Mutating a nanobody against a Clostridium DUF2577 protein

The starting design is a nanobody (VHH) that rests its CDR3 loop, part of CDR2 and several framework residues against a DUF2577 domain-containing protein from Clostridium. All structures and binding outcomes here are computed, not measured.

Target: MSYDIDFAKEIRGRDNESYMGVIVGIVAKENPLIISIYNGEGLFTGDNLYICKSVTEYHIPFSLSCPDGQVTGTITHEGVKTGERVACIATEDNQKLFVIDKLV

Starting nanobody: EVQLVESGGGVVQPGGSLRLSCAASGFTFSDKSMYWYRQAAGIERELIASIDPDGEITYVKSVKGRFTISRDNSENTMYLQMNSLRAEDTGLYYCATTRPSDGTGLIRFHWGQGTLVTVSS

Modelled complex:
Amino acid sequence: MSYDIDFAKEIRGRDNESYMGVIVGIVAKENPLIISIYNGEGLFTGDNLYICKSVTEYHIPFSLSCPDGQVTGTITHEGVKTGERVACIATEDNQKLFVIDKLV
Amino acid sequence: EVQLVESGGGVVQPGGSLRLSCAASGFTFSDKSMYWYRQAAGIERELIASIDPDGEITYVKSVKGRFTISRDNSENTMYLQMNSLRAEDTGLYYCATTRPSDGTGLIRFHWGQGTLVTVSS
Repeated sequence: MSYDIDFAKEIRGRDNESYMGVIVGIVAKENPLIISIYNGEGLFTGDNLYICKSVTEYHIPFSLSCPDGQVTGTITHEGVKTGERVACIATEDNQKLFVIDKLV
Repeated sequence: EVQLVESGGGVVQPGGSLRLSCAASGFTFSDKSMYWYRQAAGIERELIASIDPDGEITYVKSVKGRFTISRDNSENTMYLQMNSLRAEDTGLYYCATTRPSDGTGLIRFHWGQGTLVTVSS
């Protein structure tokens, strides 16, 4: 093999190792939210989490007009629960973790 | 050097009980949150219970009401009392505590070697 071929392989190997991917986290605690990642090897919490709305609890009020009067209620979107799996993306150098959505 | 040594695992029938211990050394035990994790074959390691220095306790739903975590700071030991054991509780049980920050947002652990719990009918 020539010198130029070996050098090119070295450079390509480094570039391929910089891929970012989606990782699976486990909800370790709900309030405050703590996410366990890397097969339990680490946690993220507090200001180091960026949390998508789909994993939070929120409430949607509704009101229906009926012949007998008004019917009201609330639709609750439940947040993630301890033990549930979530799709996550960690920033380079593990500074922050994005929590994207619950997995089924 | 931080050391965590689990003990108390064994074979038990469904509905039975076991008490696990985690003997700790190499750090100020009373200042640290302590954790129990378990790992069944082919499954990622999962947190099951935690206890902080102030005594605040967290359980996952699958063990709440059946397992009791506790700590004895005078003996540098954490415990897990496991009652009403089920086949799905079978696995390797680890104690853990956090490592010092490395300047990132990632919190890493020191781990013990684990103690095996087998619940078989």

Numbering is sequential along each chain, not by an antibody scheme. CDR3 lies along the target's E41–F44 strand and reaches target N94. Binder R45 and E56 form salt bridges with target E41 and K29, respectively. Every mutation is made in the binder, and each variant is built on and compared with the best design so far.

1. Binder G105 and L106 make backbone hydrogen bonds with target N94, and L106 nestles among target I37, Y38, G42 and F44. Does the G105->L + L106->W variant still hold onto the target as well as before? Prediction: No, it holds on less well. No reliable pose emerges. The added bulk may crowd the loop, though neither mutation is tested alone.

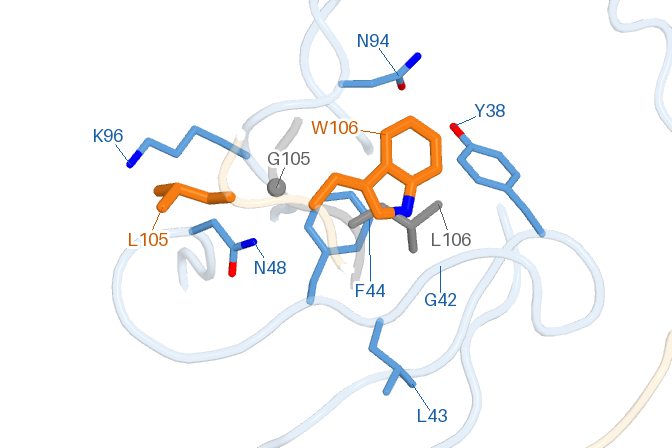
G105->L + L106->W near target Y38, F44 and N94, with old side chains gray, new ones orange and target residues blue. Throughout, dashed lines are the polar contacts of just the one model drawn; the description keeps to bonds found in a majority of the models.

2. Binder Y59 and G103 graze target T82 and Q95, respectively, L106 sits against target Y38 and F44, and F109 covers target G42 and L43. Would Y59->I + G103->M + L106->M + F109->L make a stronger or a weaker candidate for binding? Prediction: Neither; it seems equivalent. M106 gives up target I37 and L109 gives up target G42, but new contacts, including a hydrogen bond from binder Y37 to target S36, may compensate.

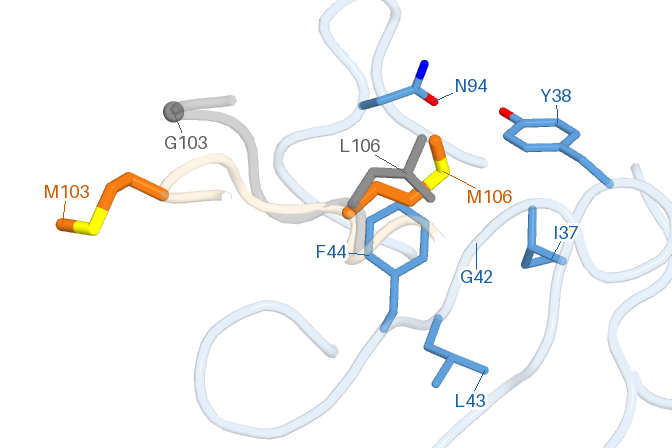
L106->M + G103->M with target Y38, F44 and N94.

3. Binder T58 brushes target A28 and K29, T104 leans on target N94, and L106 and F109 both meet target G42. Is complex formation favoured or disfavoured by T58->N + T104->Y + L106->F + F109->L? Prediction: Neither; it is about the same. N58 reaches target T82 and F106 lies against target Y38, G42 and F44, while Y104 and L109 pack less than their predecessors. Gains and losses may cancel.

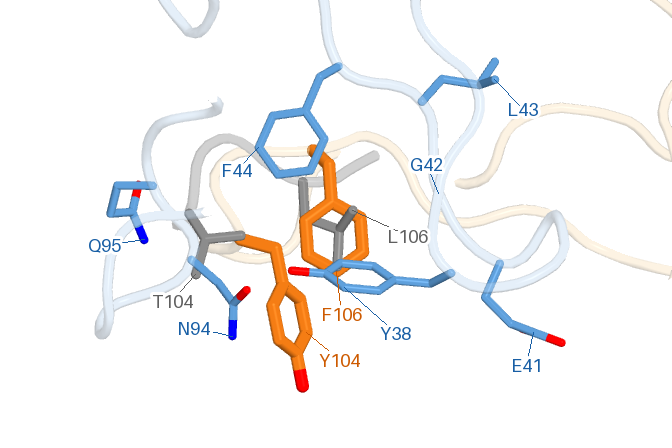
L106->F + T104->Y with target Y38, F44, N94 and Q95.

4. Binder G105 bonds backbone to backbone with target N94. Does the G105->I variant hold on as well as before? Prediction: No, less well, and its placement is uncertain. Both variants that replace this glycine fare worse, suggesting that the loop needs its small size or its unusual backbone freedom.

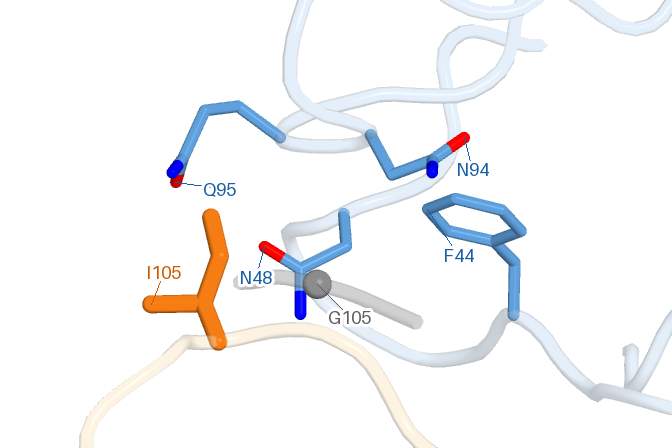
G105->I laid onto the earlier pose, near target F44, N48 and N94.

5. Binder I57 has no lasting contact, Y59 grazes target T82, L106 sits among target I37, Y38 and F44, and I107 packs and bonds with target L43. Would I57->A + Y59->F + L106->F + I107->L make a stronger or a weaker candidate? Prediction: Stronger, it seems, and all four mutations are carried forward. F106 spreads across target I37, Y38 and E41–F44, L107 keeps the backbone bond to target L43, and binder Y35 now touches that leucine too. Binder D52 gains a salt bridge to target K29, while R45 loses its own to target E41. The broad phenyl ring plausibly covers this largely hydrophobic patch better, but its contribution is not isolated.

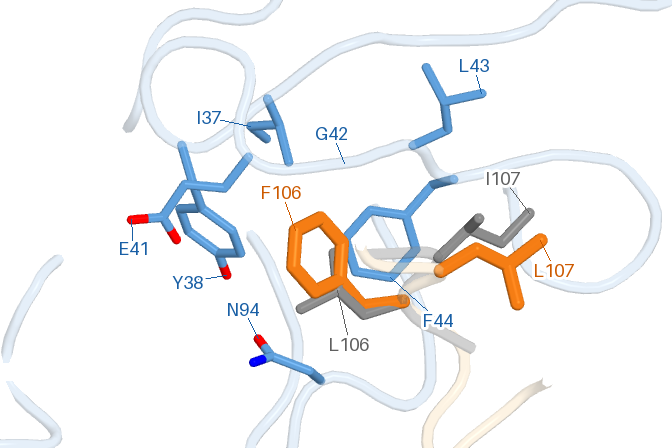
L106->F + I107->L with target I37, Y38, L43 and F44.

6. Binder T58 now hydrogen-bonds to the backbone of target A28 and touches target K29, while T104 rests on target N94. Is complex formation favoured or disfavoured by T58->L + T104->S? Prediction: Strongly disfavoured, with no dependable pose. Leucine lacks threonine's hydroxyl and serine lacks its methyl, so lost bonding or lost packing could be responsible.

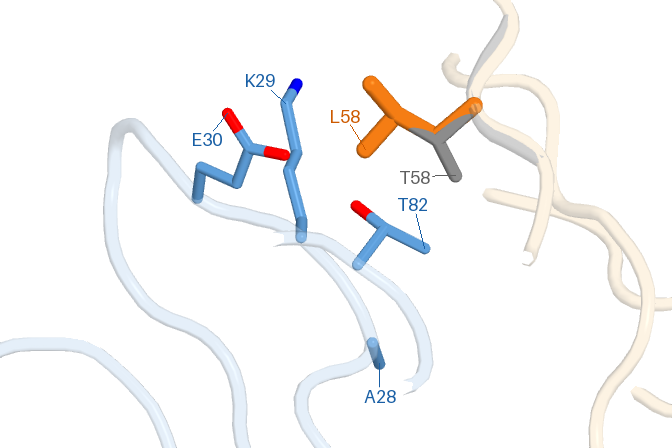
T58->L laid onto the earlier pose, near target A28, K29 and T82.

7. The backbone of binder G103 bonds to target Q95, and F106 covers the patch around target Y38 and F44. Does the G103->S + F106->M variant hold on as well as before? Prediction: No, far less well. The model cannot place it reliably. Losing the ring may matter, but M106 is tolerated in variant 2, as is replacing G103, so the surrounding sequence probably counts too.

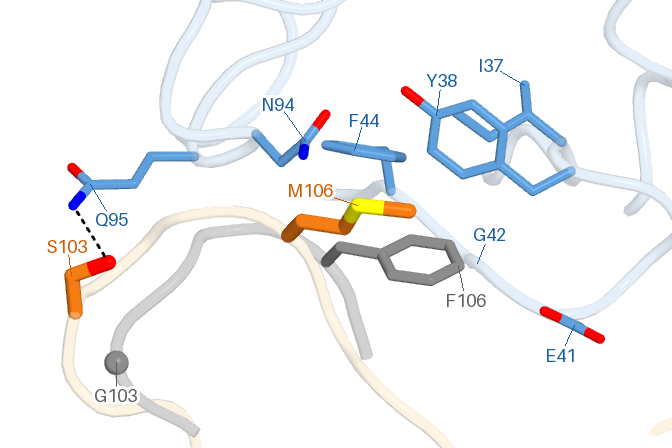
F106->M + G103->S with target Y38, F44 and Q95.

8. Binder T104 rests against target N94. Would T104->H make a stronger or a weaker candidate? Prediction: Weaker, it seems. Histidine only skims target N94 and Q95, and more distant contacts go too, including binder T58's bond to target A28. Compact threonine may seat the loop better than the larger ring does.

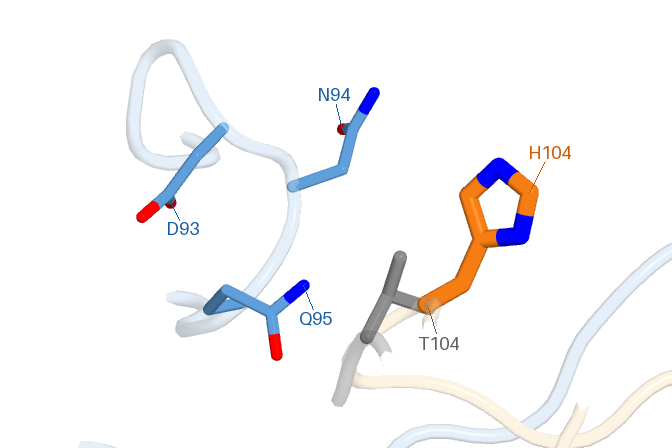
T104->H beside target D93, N94 and Q95.

9. Binder T58 bonds to target A28, and R108 forms a salt bridge with target E41. Is complex formation favoured or disfavoured by T58->N + R108->W? Prediction: Favoured, and both mutations are kept. N58 lies against target K29 and W108 against target E41, without the former polar links. An exposed salt bridge is often worth little, so a broad ring may serve better, though either mutation could supply the gain.

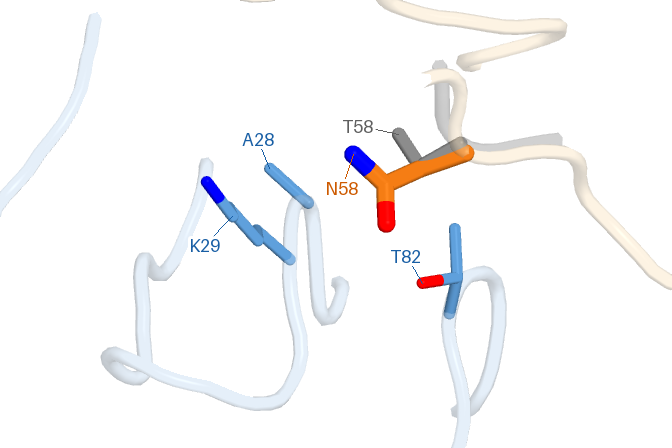
T58->N beside target A28, K29 and T82.

10. Binder S50 scarcely reaches target A28. Does the S50->R variant hold on as well as before? Prediction: Yes, and even better, so R50 is carried forward. Arginine stretches over target A28 and K29, and binder N58 gains contact with target T82. The added packing apparently outweighs placing a positive charge near target K29, perhaps because the binder's acidic D52 and E56 soften the repulsion.

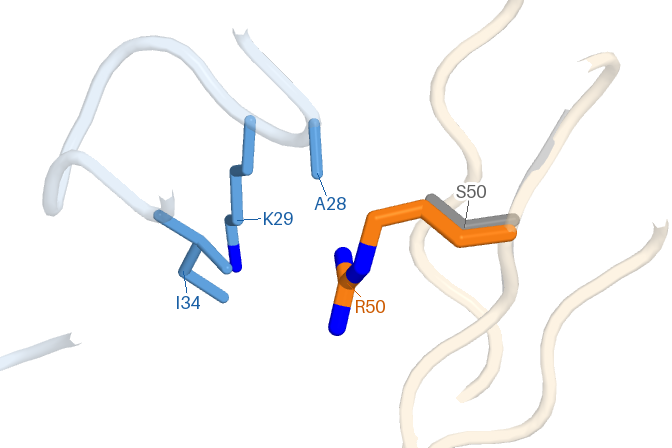
S50->R beside target A28, K29 and I34.

11. Binder L107 makes a backbone bond with target L43, and F109 spans target G40–L43. Would L107->F + F109->L make a stronger or a weaker candidate? Prediction: Weaker, it seems. F107 keeps the bond and reaches target T45, but L109 leaves target G40 and G42 uncovered. The new contacts probably fail to repay the packing lost here and elsewhere.

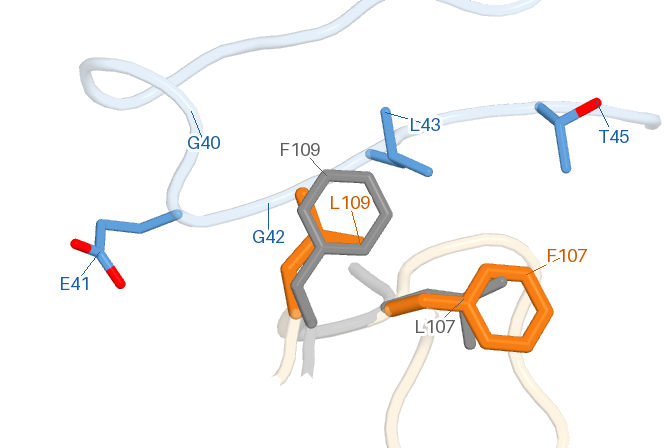
F109->L + L107->F with target G40, G42, L43 and T45.

12. Binder E56 pairs with target K29, T104 touches target N94, and F106 and F109 lie along the target's E41–F44 strand. Is complex formation favoured or disfavoured by E56->D + T104->N + F106->Y + F109->L? Prediction: Heavily disfavoured, and no convincing pose is found. A shorter acid might reach the lysine poorly, or tyrosine's hydroxyl might be buried without a partner, but the causes cannot be separated.

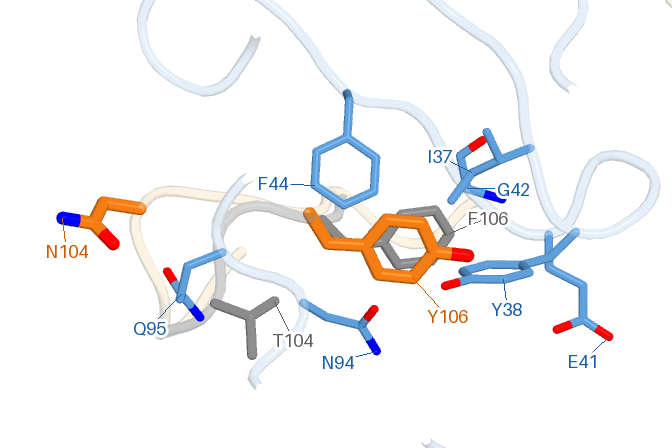
F106->Y + T104->N with target Y38, F44 and N94.

13. Binder R50, E56 and N58 surround target K29, and T104 meets target N94. Does the R50->F + E56->Q + N58->V + T104->S variant hold on as well as before? Prediction: No, far less well, with no settled pose. Removing a salt bridge and polar neighbours from the lysine is a plausible cause. However, T104->S also appears in variant 6 and could contribute to both large losses.

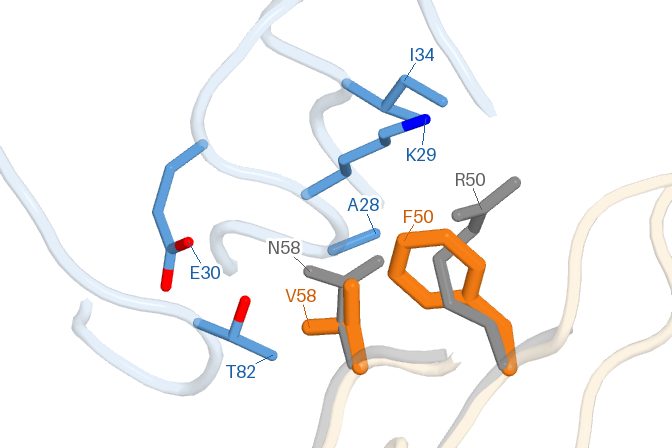
N58->V + R50->F laid onto the earlier pose, near target A28, K29 and T82.

14. Binder G103, T104 and W108 contact target Q95, N94 and E41, respectively, while F106 covers the hydrophobic patch. Would G103->T + T104->E + F106->H + W108->K make a stronger or a weaker candidate? Prediction: Much weaker, it seems. H106 bonds to the backbone of target N94 but packs only against target F44, and K108 hardly meets target E41 despite their opposite charges. E104 gains a backbone bond to target N48, yet polar contacts appear to be poor substitutes for the lost packing.

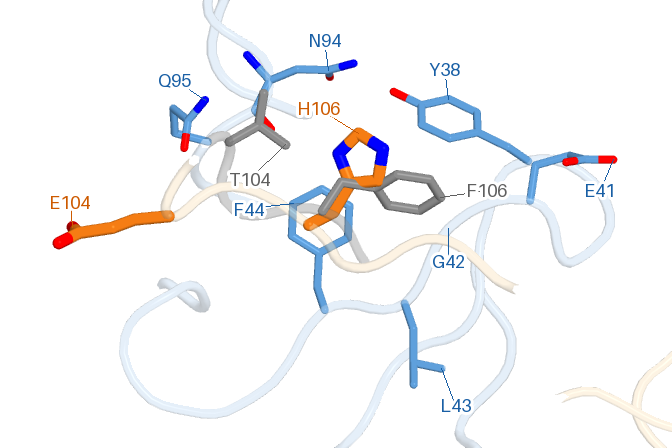
F106->H + T104->E with target Y38, F44 and N94.

15. Binder K32 has no stable contact, whereas F106, L107 and F109 line the target strand around L43. Is complex formation favoured or disfavoured by K32->Q + F106->N + L107->T + F109->L? Prediction: Strongly disfavoured. No trustworthy pose results, possibly because the smaller side chains strip away much of CDR3's hydrophobic surface.

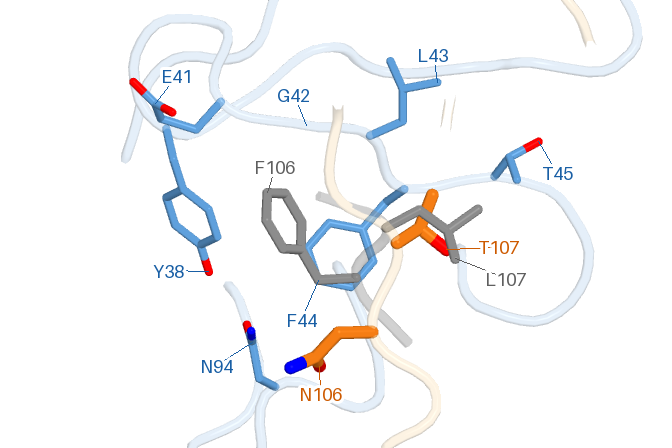
F106->N + L107->T laid onto the earlier pose, near target Y38, L43 and F44.

16. Binder F109 covers target G40–L43 and makes a backbone bond with target E41. Does the F109->L variant hold on as well as before? Prediction: No, less well. L109 keeps the bond but misses target G40, and binder T98 loses target L43. A flat ring probably suits this glycine-rich surface better, so leucine may also have burdened earlier combinations, with other mutations masking its cost in variants 2 and 3.

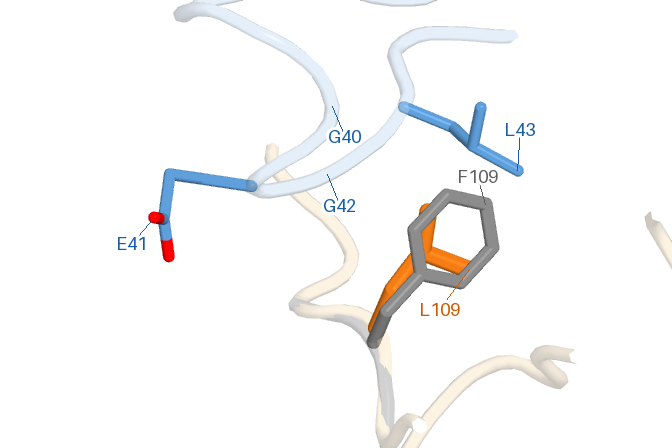
F109->L beside target G40, E41, G42 and L43.

17. Binder Y35, in CDR1, presses against target L43. Would Y35->V make a stronger or a weaker candidate? Prediction: Far weaker, it seems, and its position on the target is unresolved. Valine is probably too short to reach that leucine, and the missing ring may also leave CDR3 less supported.

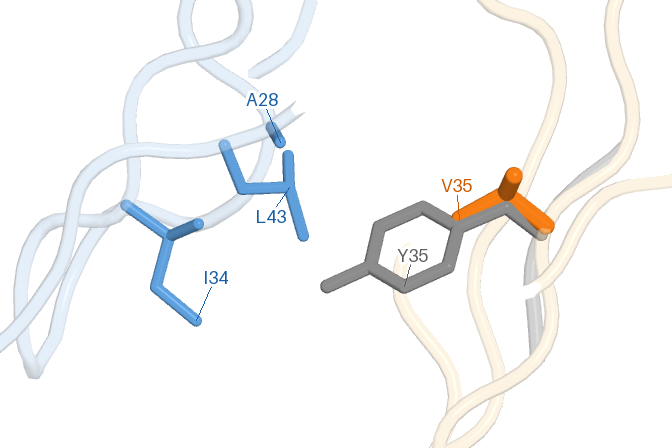
Y35->V with target A28, I34 and L43.

18. Binder F59 grazes target T82, T104 touches target N94, F106 fills the hydrophobic patch, and L107 bonds to target L43. Is complex formation favoured or disfavoured by F59->L + T104->I + F106->W + L107->I? Prediction: Strongly disfavoured. W106 retains most of the patch and I107 keeps the bond, but I104 shifts to target Q95, and binder G103 and G105 lose their bonds to target Q95 and N94. The larger side chains may push the loop out of place.

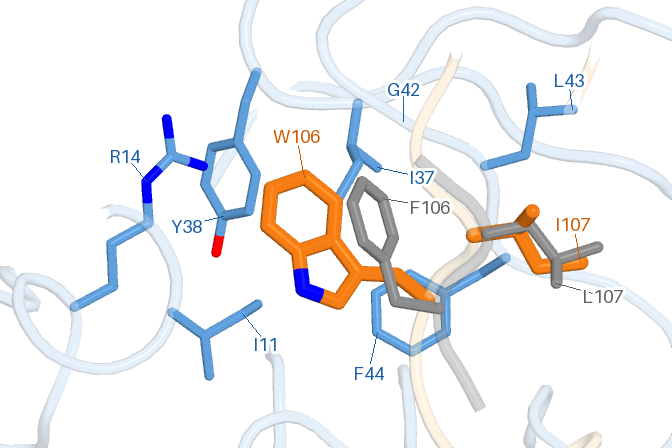
F106->W + L107->I near target I37, Y38 and F44, with the old binder laid onto the new pose.

19. Binder Y35 touches target L43, N58 meets target K29 and T82, G103 bonds to target Q95, and F109 covers target G40–L43. Does the Y35->F + N58->Y + G103->Q + F109->Y variant hold on as well as before? Prediction: No, far less well. Without a reliable pose, contacts cannot explain the loss; added bulk and altered hydroxyl groups are both possible causes.

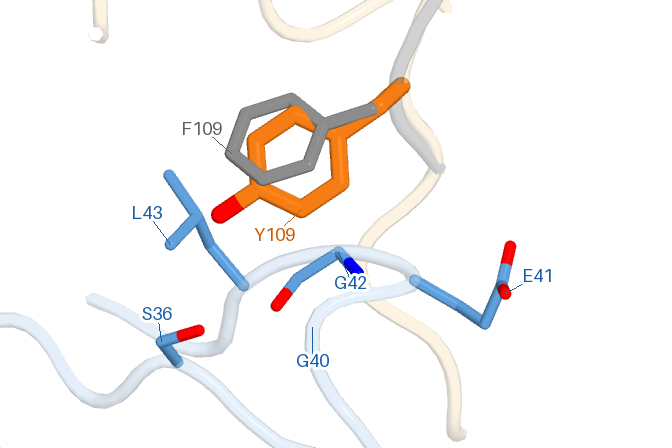
F109->Y laid onto the earlier pose, near target S36, G40 and L43.

The best design overall is variant 10, carrying S50->R + I57->A + T58->N + Y59->F + L106->F + I107->L + R108->W. It is predicted to bind far better than the start, with moderate confidence in the modelled interface.

Its sequence: EVQLVESGGGVVQPGGSLRLSCAASGFTFSDKSMYWYRQAAGIERELIARIDPDGEANFVKSVKGRFTISRDNSENTMYLQMNSLRAEDTGLYYCATTRPSDGTGFLWFHWGQGTLVTVSS

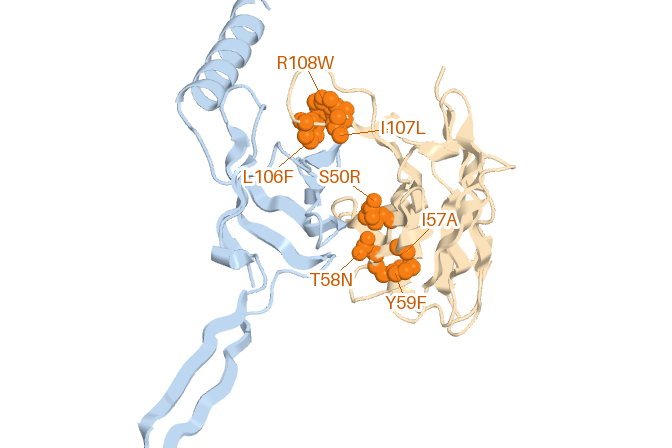
The whole final complex, with the target pale blue, the binder pale orange and side chains that differ from the start as orange spheres.

What does this target want from a binder? The predictions favour aromatic cover around its G40–F44 stretch: phenylalanine at binder 106 and 109, tyrosine at 35, and backbone hydrogen bonds from 107 and 109. Single mutations support Y35 and F109, whereas F106, W108 and N58 succeed only in combinations. Around target K29, the predictions favour a long arginine at binder 50 alongside acidic D52 and E56 and polar N58. Beside target N94 and Q95, they favour the binder's compact G103, T104 and G105. They argue against bulk at 104 or 105, against shrinking the rings at 35 or 109, and, less cleanly, against polar or oversized replacements for F106 or stripping the polar partners from target K29.